An arginine stood on a helix of the target, a chitin-binding type-2 domain-containing protein from Aspergillus, offering a binder both a charged tip to pair with and a long flank to lie against. The binder facing it was a 120-residue nanobody. Every structure and every effect on binding described here was computed, and none was measured.

Target sequence: MPGSAQPIMGLTASPGHADATTNFQSQNDRSGGCTQPPPNNCDFYKQCLESRYHCGPSGYPIGFGQTFCEKSLVWRSKMSTSGQEWITKTMLCLQEELVPFANGSESQTCSELKQYALGTHAECYVRSGVCTLPIEDWGKILEIVGPALISAPENFKSAFETAGDCLKLYFWLLGKVFHGSTSSLD

Starting nanobody: QLQLVESGGGLVQPGGSLRLSCEASGFRVKYFYMGWYRQAPGKQRELVAYITRDGSTNYADSVKGRFTISRDNAKNTVYLQMNSLRPEDTAIYYCAKIFEWRGEIAAFYWGKGTPVTVSS

A model of the two together, with the target as the first chain:
Amino acid sequence: MPGSAQPIMGLTASPGHADATTNFQSQNDRSGGCTQPPPNNCDFYKQCLESRYHCGPSGYPIGFGQTFCEKSLVWRSKMSTSGQEWITKTMLCLQEELVPFANGSESQTCSELKQYALGTHAECYVRSGVCTLPIEDWGKILEIVGPALISAPENFKSAFETAGDCLKLYFWLLGKVFHGSTSSLD
Amino acid sequence: QLQLVESGGGLVQPGGSLRLSCEASGFRVKYFYMGWYRQAPGKQRELVAYITRDGSTNYADSVKGRFTISRDNAKNTVYLQMNSLRPEDTAIYYCAKIFEWRGEIAAFYWGKGTPVTVSS
């Protein structure tokens, strides 16, 4: 292993791609999409996690994972080109980090799944490039990440401060979520 | 609340050994890559060693064969055994929660560090 470490990023090639939507079912079968989630697709949460764990509408698969994923699809076409790439990479990152739970190699309670999964959101956002997105995307980012930020603000603080060029975005999001309440109140 | 607390640092003579501990809270170390970074005075923080979710280990060339990273999932603790210490190993050592996705690793969270001084 090389001795040089970067505070934010590793040395390997970027794995993301910006494919058009891929049909979850055409990835072979349910096992295929639960092992290799397709880009820009939200079937993973219901078909791979909720079907196994039955956590209900307030649990992570439906109440957080599915909700985040659907919001991302709603806002994707309204973001910049780099914002659309961020959406696709983030959706893949969040789903791929949960594959061990979906394929049964990890057996956890609904509470443990939620704690783990929410703990991956900030890292996935930063790793997929949220910190470099243009200001025109910030309102959509707020709509997408707001619930996760409210649920686990300390995870966001750590990841965004470490990223370095995320401080302006982080404090802007924090201000909108905790001090500005909603846009409709401004 | 995520928290990483390093301990076990100190003053040691060249050729000596130290064992660093990192106790984690707020998450389970078994689900993440975990690692040790170090920062010598006036230098950038550098990766020393990491352990993957499945227990595979990786080391910087400068410490390979001398340092061993390990993990005790039951105690939610990560260790760095440092043998055959040299003056150039003098640094503040930080435990880190490492995020890995598609072969890329990065550390977004680490503790306050534990100082290690190697001098005669």
């Amino acid at each position: 292993m090389p001795g040089s470490a970067q505070p934010i990023m590793g040395l390997t090639a970027s794995p993301g791609h910006a494919d058009a939507t891929t049909n979850f079912q055409s990835q072979n079968d349910r096992s295929g999409g639960c092992t290799q989630p397709p880009p820009n697709n939200c079937d993973f949460y219901k078909q791979c996690l909720e079907s196994r764990y039955h956590c209900g509408p307030s649990g992570y698969p439906i109440g957080f994972g599915q909700t985040f994923c659907e919001k991302s699809l709603v806002w994707r076409s309204k973001m910049s080109t780099s914002g659309q790439e961020w959406i696709t990479k983030t959706m893949l990152c969040l789903q791929e980090e949960l594959v061990p739970f979906a394929n049964g190699s990890e057996s956890q309670t609904c509470s443990e799944l939620k704690q783990y999964a929410l703990g991956t959101h900030a890292e996935c956002y930063v790793r997929s490039g949220v910190c470099t997105l243009p200001i025109e995307d910030w309102g959509k980012i707020l709509e997408i990440v707001g619930p996760a930020l409210i649920s686990a603000p300390e995870n966001f603080k750590s990841a965004f401060e470490t990223a370095g060029d995320c401080l302006k975005l982080y404090f802007w999001l924090l201000g909108k979520v905790f001090h500005g309440s909603t846009s409709s109140l401004d | 609340q995520l928290q990483l607390v390093e301990s076990g640092g100190g003053l040691v003579q060249p050729g000596g050994s130290l064992r660093l501990s990192c106790e984690a809270s707020g998450f389970r170390v078994k689900y993440f890559y975990m690692g040790w970074y170090r920062q010598a005075p006036g230098k950038q923080r550098e990766l020393v060693a990491y352990i993957t979710r499945d227990g595979s280990t990786n080391y910087a060339d400068s410490v390979k064969g001398r340092f061993t990273i390990s993990r005790d999932n039951a105690k939610n603790t990560v260790y760095l055994q440092m043998n055959s210490l040299r003056p150039e190993d003098t640094a503040i050592y930080y435990c880190a929660k490492i995020f890995e996705w598609r072969g890329e690793i990065a550390a977004f969270y680490w503790g306050k560090g534990t100082p290690v001084t190697v001098s005669s």

Residues were numbered sequentially along each chain, without an antibody scheme. The arginine, target R127, met F99, E104, A106 and F108 of the nanobody's CDR3 loop, while CDR1 rested against target F101 and Y116. Each variant was made from, and compared with, the parent sequence, meaning the best design up to that point.

## Variant 1: E104H

The E104H variant was predicted to bind far more weakly than the parent sequence. In CDR3, E104 had formed a salt bridge with target R127, and with histidine there the nanobody could not be placed reliably. Histidine carries no negative charge, so the arginine probably lost its partner.

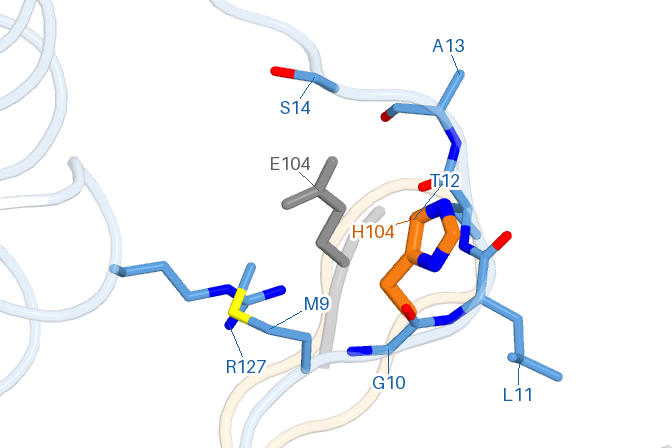
E104H laid onto the parent's pose near target M9, T12 and R127, with the old side chain gray, the new one orange and target residues blue. These views use one predicted model apiece and draw its polar contacts as dashes; a bond that most other predictions lack is treated as absent in the text.

## Variant 2: K97N

For predicted binding, K97N was very harmful. K97, at the base of CDR3, had paired with target E123, and the variant yielded no dependable complex. Asparagine is shorter and neutral, which suggested that the lysine's reach, its charge or both were needed.

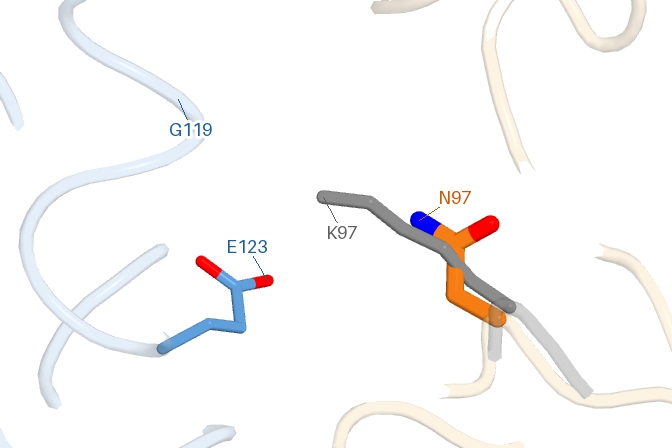
K97N overlaid on the parent's pose, beside target G119 and E123.

## Variant 3: G26T+R102K

Set against the parent sequence, G26T+R102K was a much weaker predicted binder. G26 in CDR1 had only grazed target Q115, whereas R102 in CDR3 had made a salt bridge with target E96. The variant's position on the target was uncertain. Lysine keeps the charge but lacks arginine's broad hydrogen-bonding head, and threonine restricts a backbone that glycine leaves free, so either replacement could have been responsible.

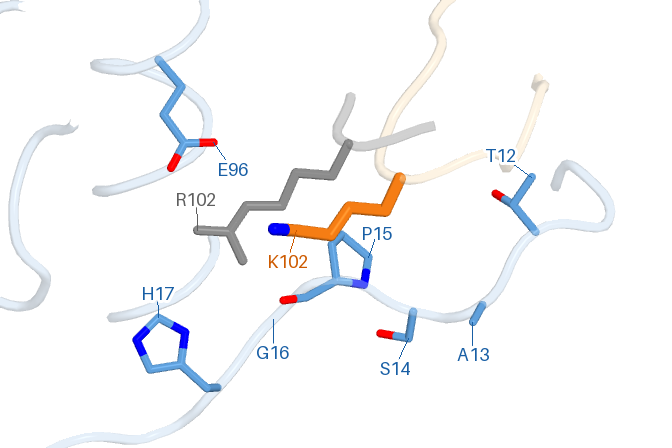
R102K superimposed on the parent's pose, with target E96 and the stretch from T12 to H17.

## Variant 4: F99Y+I105W

For F99Y+I105W, the computed affinity declined steeply. In CDR3, F99 had nestled among target C93, E97, T120, E123, C124 and R127, while I105 had brushed target I8 and R127. No trustworthy arrangement emerged afterward. A hydroxyl may have fitted poorly in the enclosed site, or tryptophan may have crowded its edge, and the two effects could not be separated.

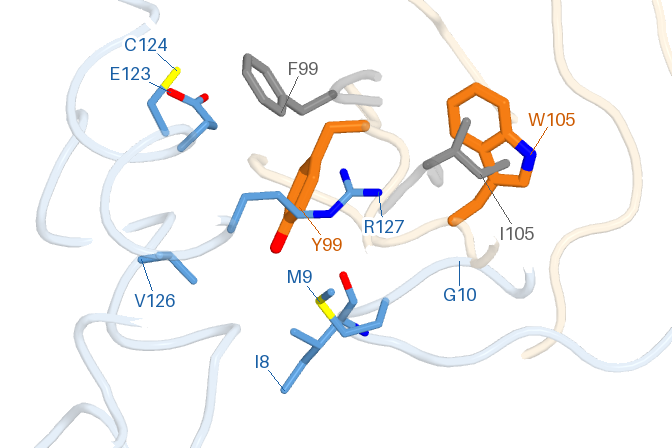
F99Y+I105W laid onto the parent's pose, among target I8, E123, C124 and R127.

## Variant 5: I105E

I105E versus the parent sequence came out about equivalent in predicted binding. Glutamate gave up the isoleucine's faint contact with target I8 and R127 and found no lasting partner. The nanobody shifted, bringing its W101 against target R127. The isoleucine seemed to contribute little, but with no clear gain the replacement was not kept.

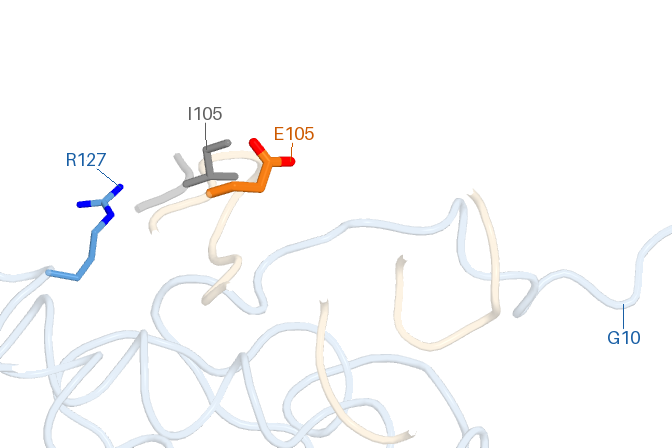
I105E near target G10 and R127.

## Variant 6: E104L

Introduced into this nanobody, E104L was a major setback for predicted binding. Where glutamate had bridged to target R127, leucine left no convincing bound structure. Leucine is roughly similar in size but nonpolar, so filling the space was apparently no substitute for the carboxylate.

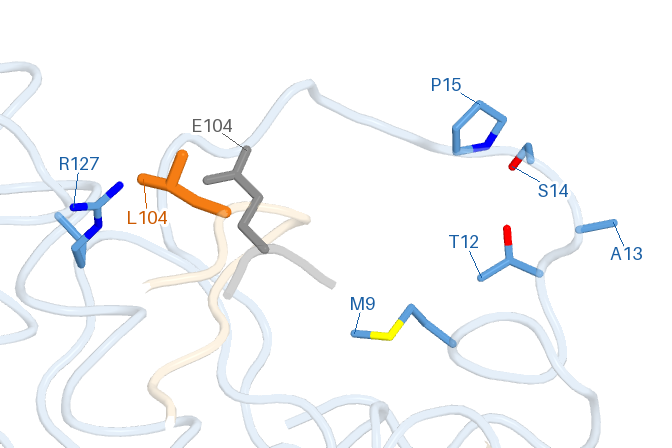
E104L with target M9, T12, S14 and R127.

## Variant 7: R102W

Modelled binding of the R102W variant was far weaker than that of the parent sequence. The arginine had paired with target E96, and the tryptophan variant could not be positioned with confidence. A large, flat side chain without a positive charge was presumably a poor match for that acid.

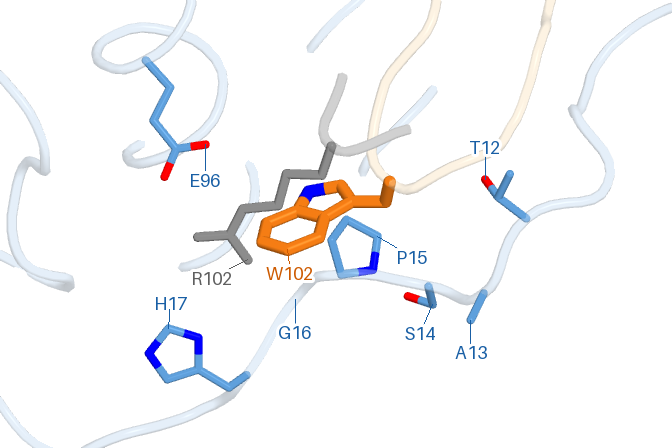
R102W overlaid on the parent's pose, near target P15, H17 and E96.

## Variant 8: Y31H+E104S

For computed binding to the target, Y31H+E104S was severely damaging. Y31 in CDR1 had leaned on target F101 and Y116, and E104 had paired with target R127. The new complex was too uncertain to interpret. Losing the acid at 104 could have sufficed, given the earlier replacements there, so the effect of Y31H remained unknown.

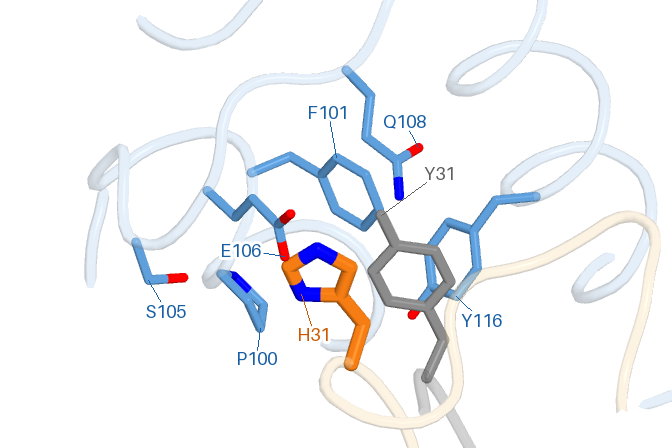
Y31H beside target F101, E106 and Y116.

## Variant 9: W101Q

Compared with the parent sequence, W101Q was expected to be a far weaker binder. This CDR3 tryptophan had lain against target K89, L92 and C93 while hydrogen-bonding to E96, and no reliable binding mode remained without it. Glutamine can also donate a hydrogen bond, which pointed to the ring's broad surface or its geometry as the missing feature.

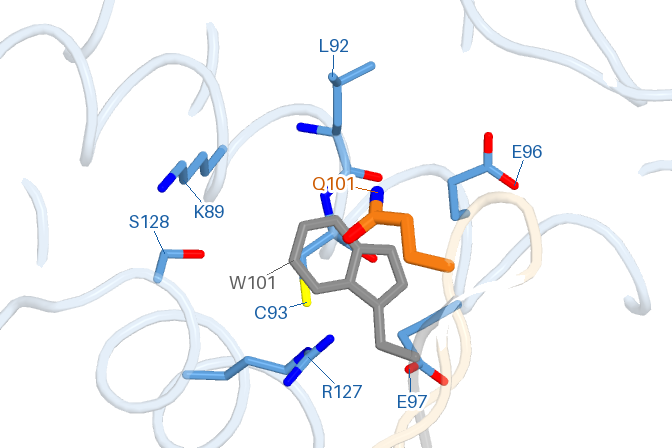
W101Q among target K89, L92, C93 and E96.

## Variant 10: R102L

For the R102L variant, predicted affinity fell sharply. Leucine could not reproduce the salt bridge to target E96, and the nanobody's placement became doubtful. An aromatic and an aliphatic replacement had now fared alike, strengthening the inference that this position depended on a charged partner for E96.

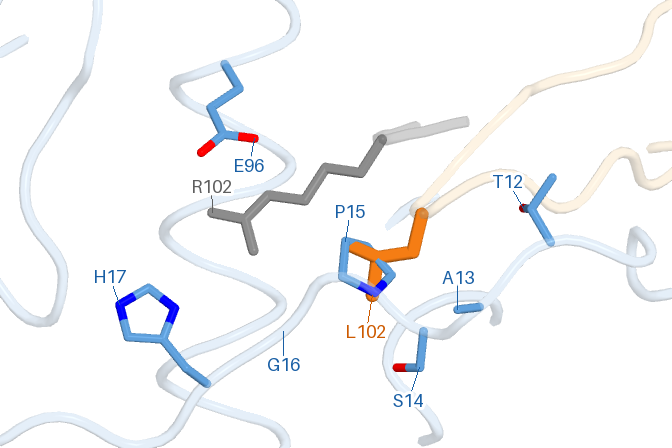
R102L laid onto the parent's pose, with target S14, H17 and E96.

## Variant 11: G26F

G26F against the parent sequence was far weaker in the prediction. The glycine had scarcely reached target Q115, yet the variant had no credible docked position, so the contacts did not explain the loss. Glycine permits backbone angles that other residues resist, and CDR1 may have relied on that freedom.

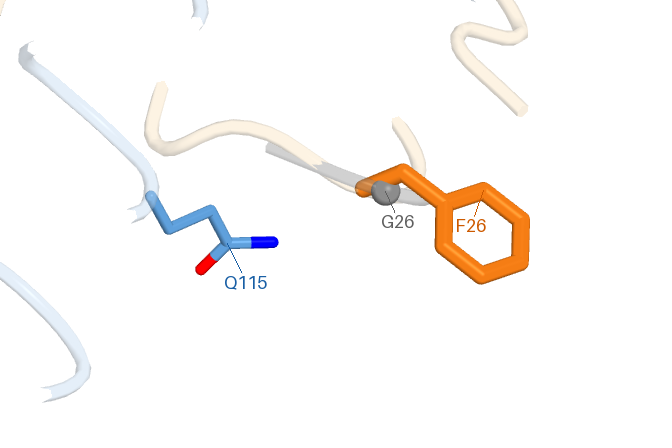
G26F next to target Q115.

## Variant 12: Y31L+Y59I

Introduced together, Y31L+Y59I brought a large improvement in predicted binding and became the new parent sequence. Y31 had rested on target F101 and Y116, whereas L31 lay against target Q108, E112 and Q115 in a shifted pose. The backbone of nanobody R28 gained a hydrogen bond to target Q115, and nanobody W101 gained packing against target E97 and R127.

Position 59 in CDR2 had no persistent target contact before or after. The smaller leucine may have let CDR1 settle along the carbon stems of those polar side chains, but neither replacement was tested alone, and an indirect effect of Y59I remained possible.

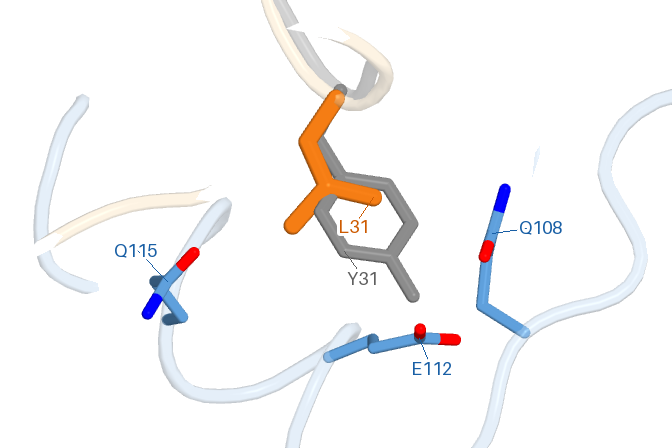
Y31L with the old nanobody laid onto the new pose, beside target Q108, E112 and Q115.

## Variant 13: R53K

The R53K variant's predicted binding was weaker than that of the new parent sequence. R53 in CDR2 had formed a salt bridge with target E106 and a hydrogen bond with target Y116, and lysine merely skimmed both. Nanobody K30 also lost its salt bridge to target E112, and L31 came away from target E112 and Q115. Charge alone seemed insufficient: arginine's forked head probably engaged both partners at once and helped seat CDR1.

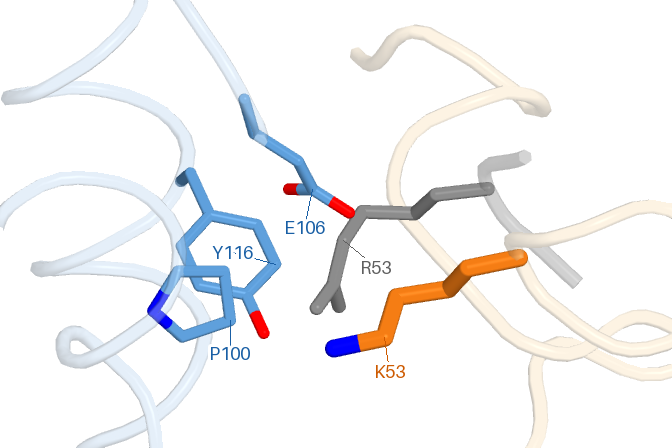
R53K with target P100, E106 and Y116.

## Variant 14: F108H

For modelled binding, F108H was harmful. In CDR3, F108 had pressed against target E123, V126, R127, A159 and T162, with a backbone hydrogen bond to S158. Histidine gained a hydrogen bond to E123 but packed only against E123 and A159, and nanobody W110 lost touch with target T162. The new polar bond apparently did not repay the lost nonpolar packing.

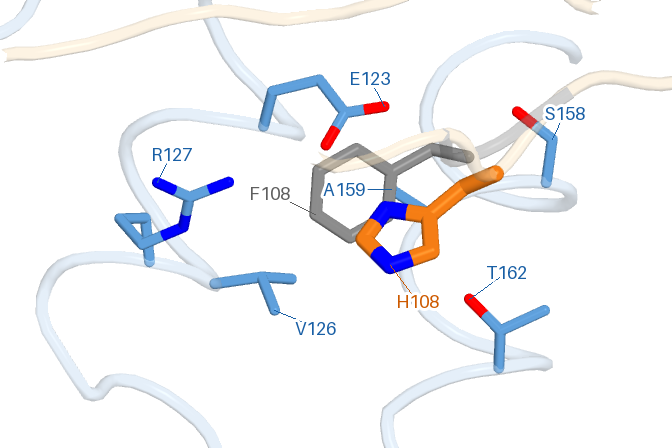
F108H among target E123, V126, R127, A159 and T162.

## Variant 15: R28T

Set against the parent sequence, R28T was a stronger predicted binder, and it was carried forward. This CDR1 position kept its backbone hydrogen bond to target Q115, and threonine added a side-chain bond to the same residue. Nanobody R53 gained packing against target E106 and Y116, although W110 parted from target T162. A short side chain holding a hydroxyl near the backbone plausibly suited Q115 better than a long, mobile arginine.

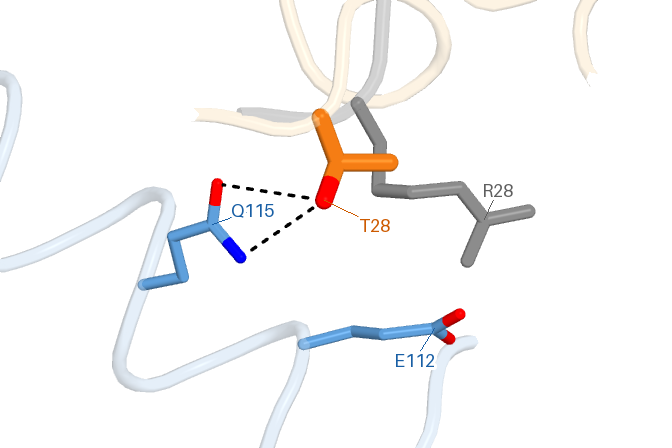
R28T beside target E112 and Q115.

## Variant 16: A107Y

With A107Y, the expected affinity declined. Alanine and tyrosine at this CDR3 position each made only glancing contact with target T162, and the losses appeared nearby. Nanobody W101 lost a backbone hydrogen bond to target R127, while F108 lost its backbone bond to target S158 and its packing against T162. The larger ring may have nudged the loop out of place.

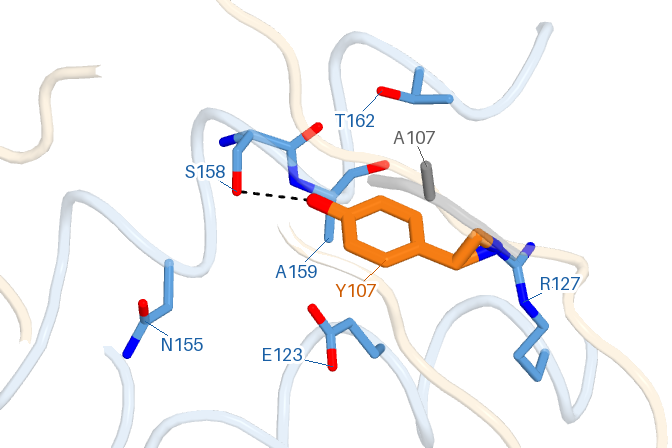
A107Y near target R127, S158 and T162.

## Variant 17: F108I

F108I versus the parent sequence was computed to be far weaker. Phenylalanine had spanned the gap from target E123, V126 and R127 to A159 and T162, and isoleucine gave no well-defined complex. Taken with F108H, this suggested that neither a ring nor a greasy side chain was enough alone, and that the site preferred both together.

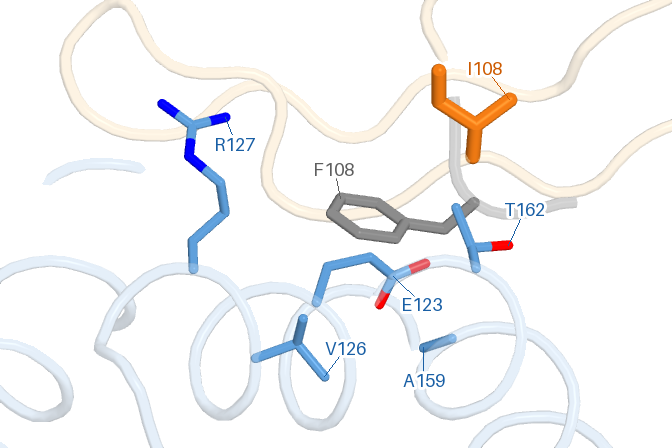
F108I overlaid on the parent's pose, among target E123, V126, R127, A159 and T162.

## Variant 18: F99Y+A107V

Introduced into the parent sequence, F99Y+A107V was a large setback for predicted binding. F99 had been enclosed by target residues including C93, T120 and C124, while A107 had hardly met target T162. The variant's contacts could not be established. Both variants containing F99Y fared badly, casting suspicion on the hydroxyl, but each carried another replacement, and added bulk at 107 had already proved costly.

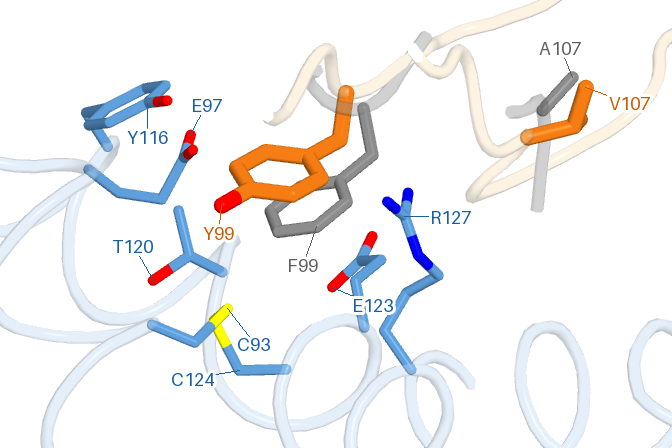
F99Y+A107V laid onto the parent's pose, with target C93, E97, T120, C124 and R127.

## What the predictions favored

The best design overall carried R28T+Y31L+Y59I. It was predicted to bind far better than the starting nanobody, and its interface was modelled with confidence.

Final nanobody: QLQLVESGGGLVQPGGSLRLSCEASGFTVKLFYMGWYRQAPGKQRELVAYITRDGSTNIADSVKGRFTISRDNAKNTVYLQMNSLRPEDTAIYYCAKIFEWRGEIAAFYWGKGTPVTVSS

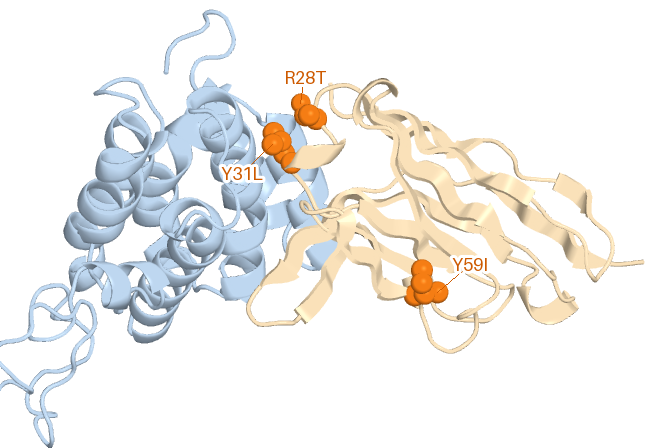
The whole final complex, with the target pale blue, the nanobody pale orange and the side chains that differ from the start as orange spheres.

In CDR3, the predictions favored aromatic packing surrounded by complementary charges. Nanobody F99 sat by target C93 and C124, W101 by C93 and E96, and F108 between V126 and A159, with each ring also meeting target R127. Nanobody E104 supplied an acid for R127, and R102 a base for target E96. Lysine was also preferred to asparagine at 97, although its initial salt bridge was not among the final contacts.

In the other loops, the favored combination was a small hydrogen-bonding threonine at 28 for target Q115, lysine at 30 for target E112, and arginine at 53 for target E106 and Y116. Leucine at 31 lay along target E112 and Q115, with a predicted benefit seen only alongside Y59I.

The predictions argued against neutralizing K97, R102 or E104, shrinking W101 or F108, and treating lysine as interchangeable with R53. Sparse contact did not make a position safe to change, either: 105 tolerated glutamate, but large rings at 26 and 107 weakened predicted binding.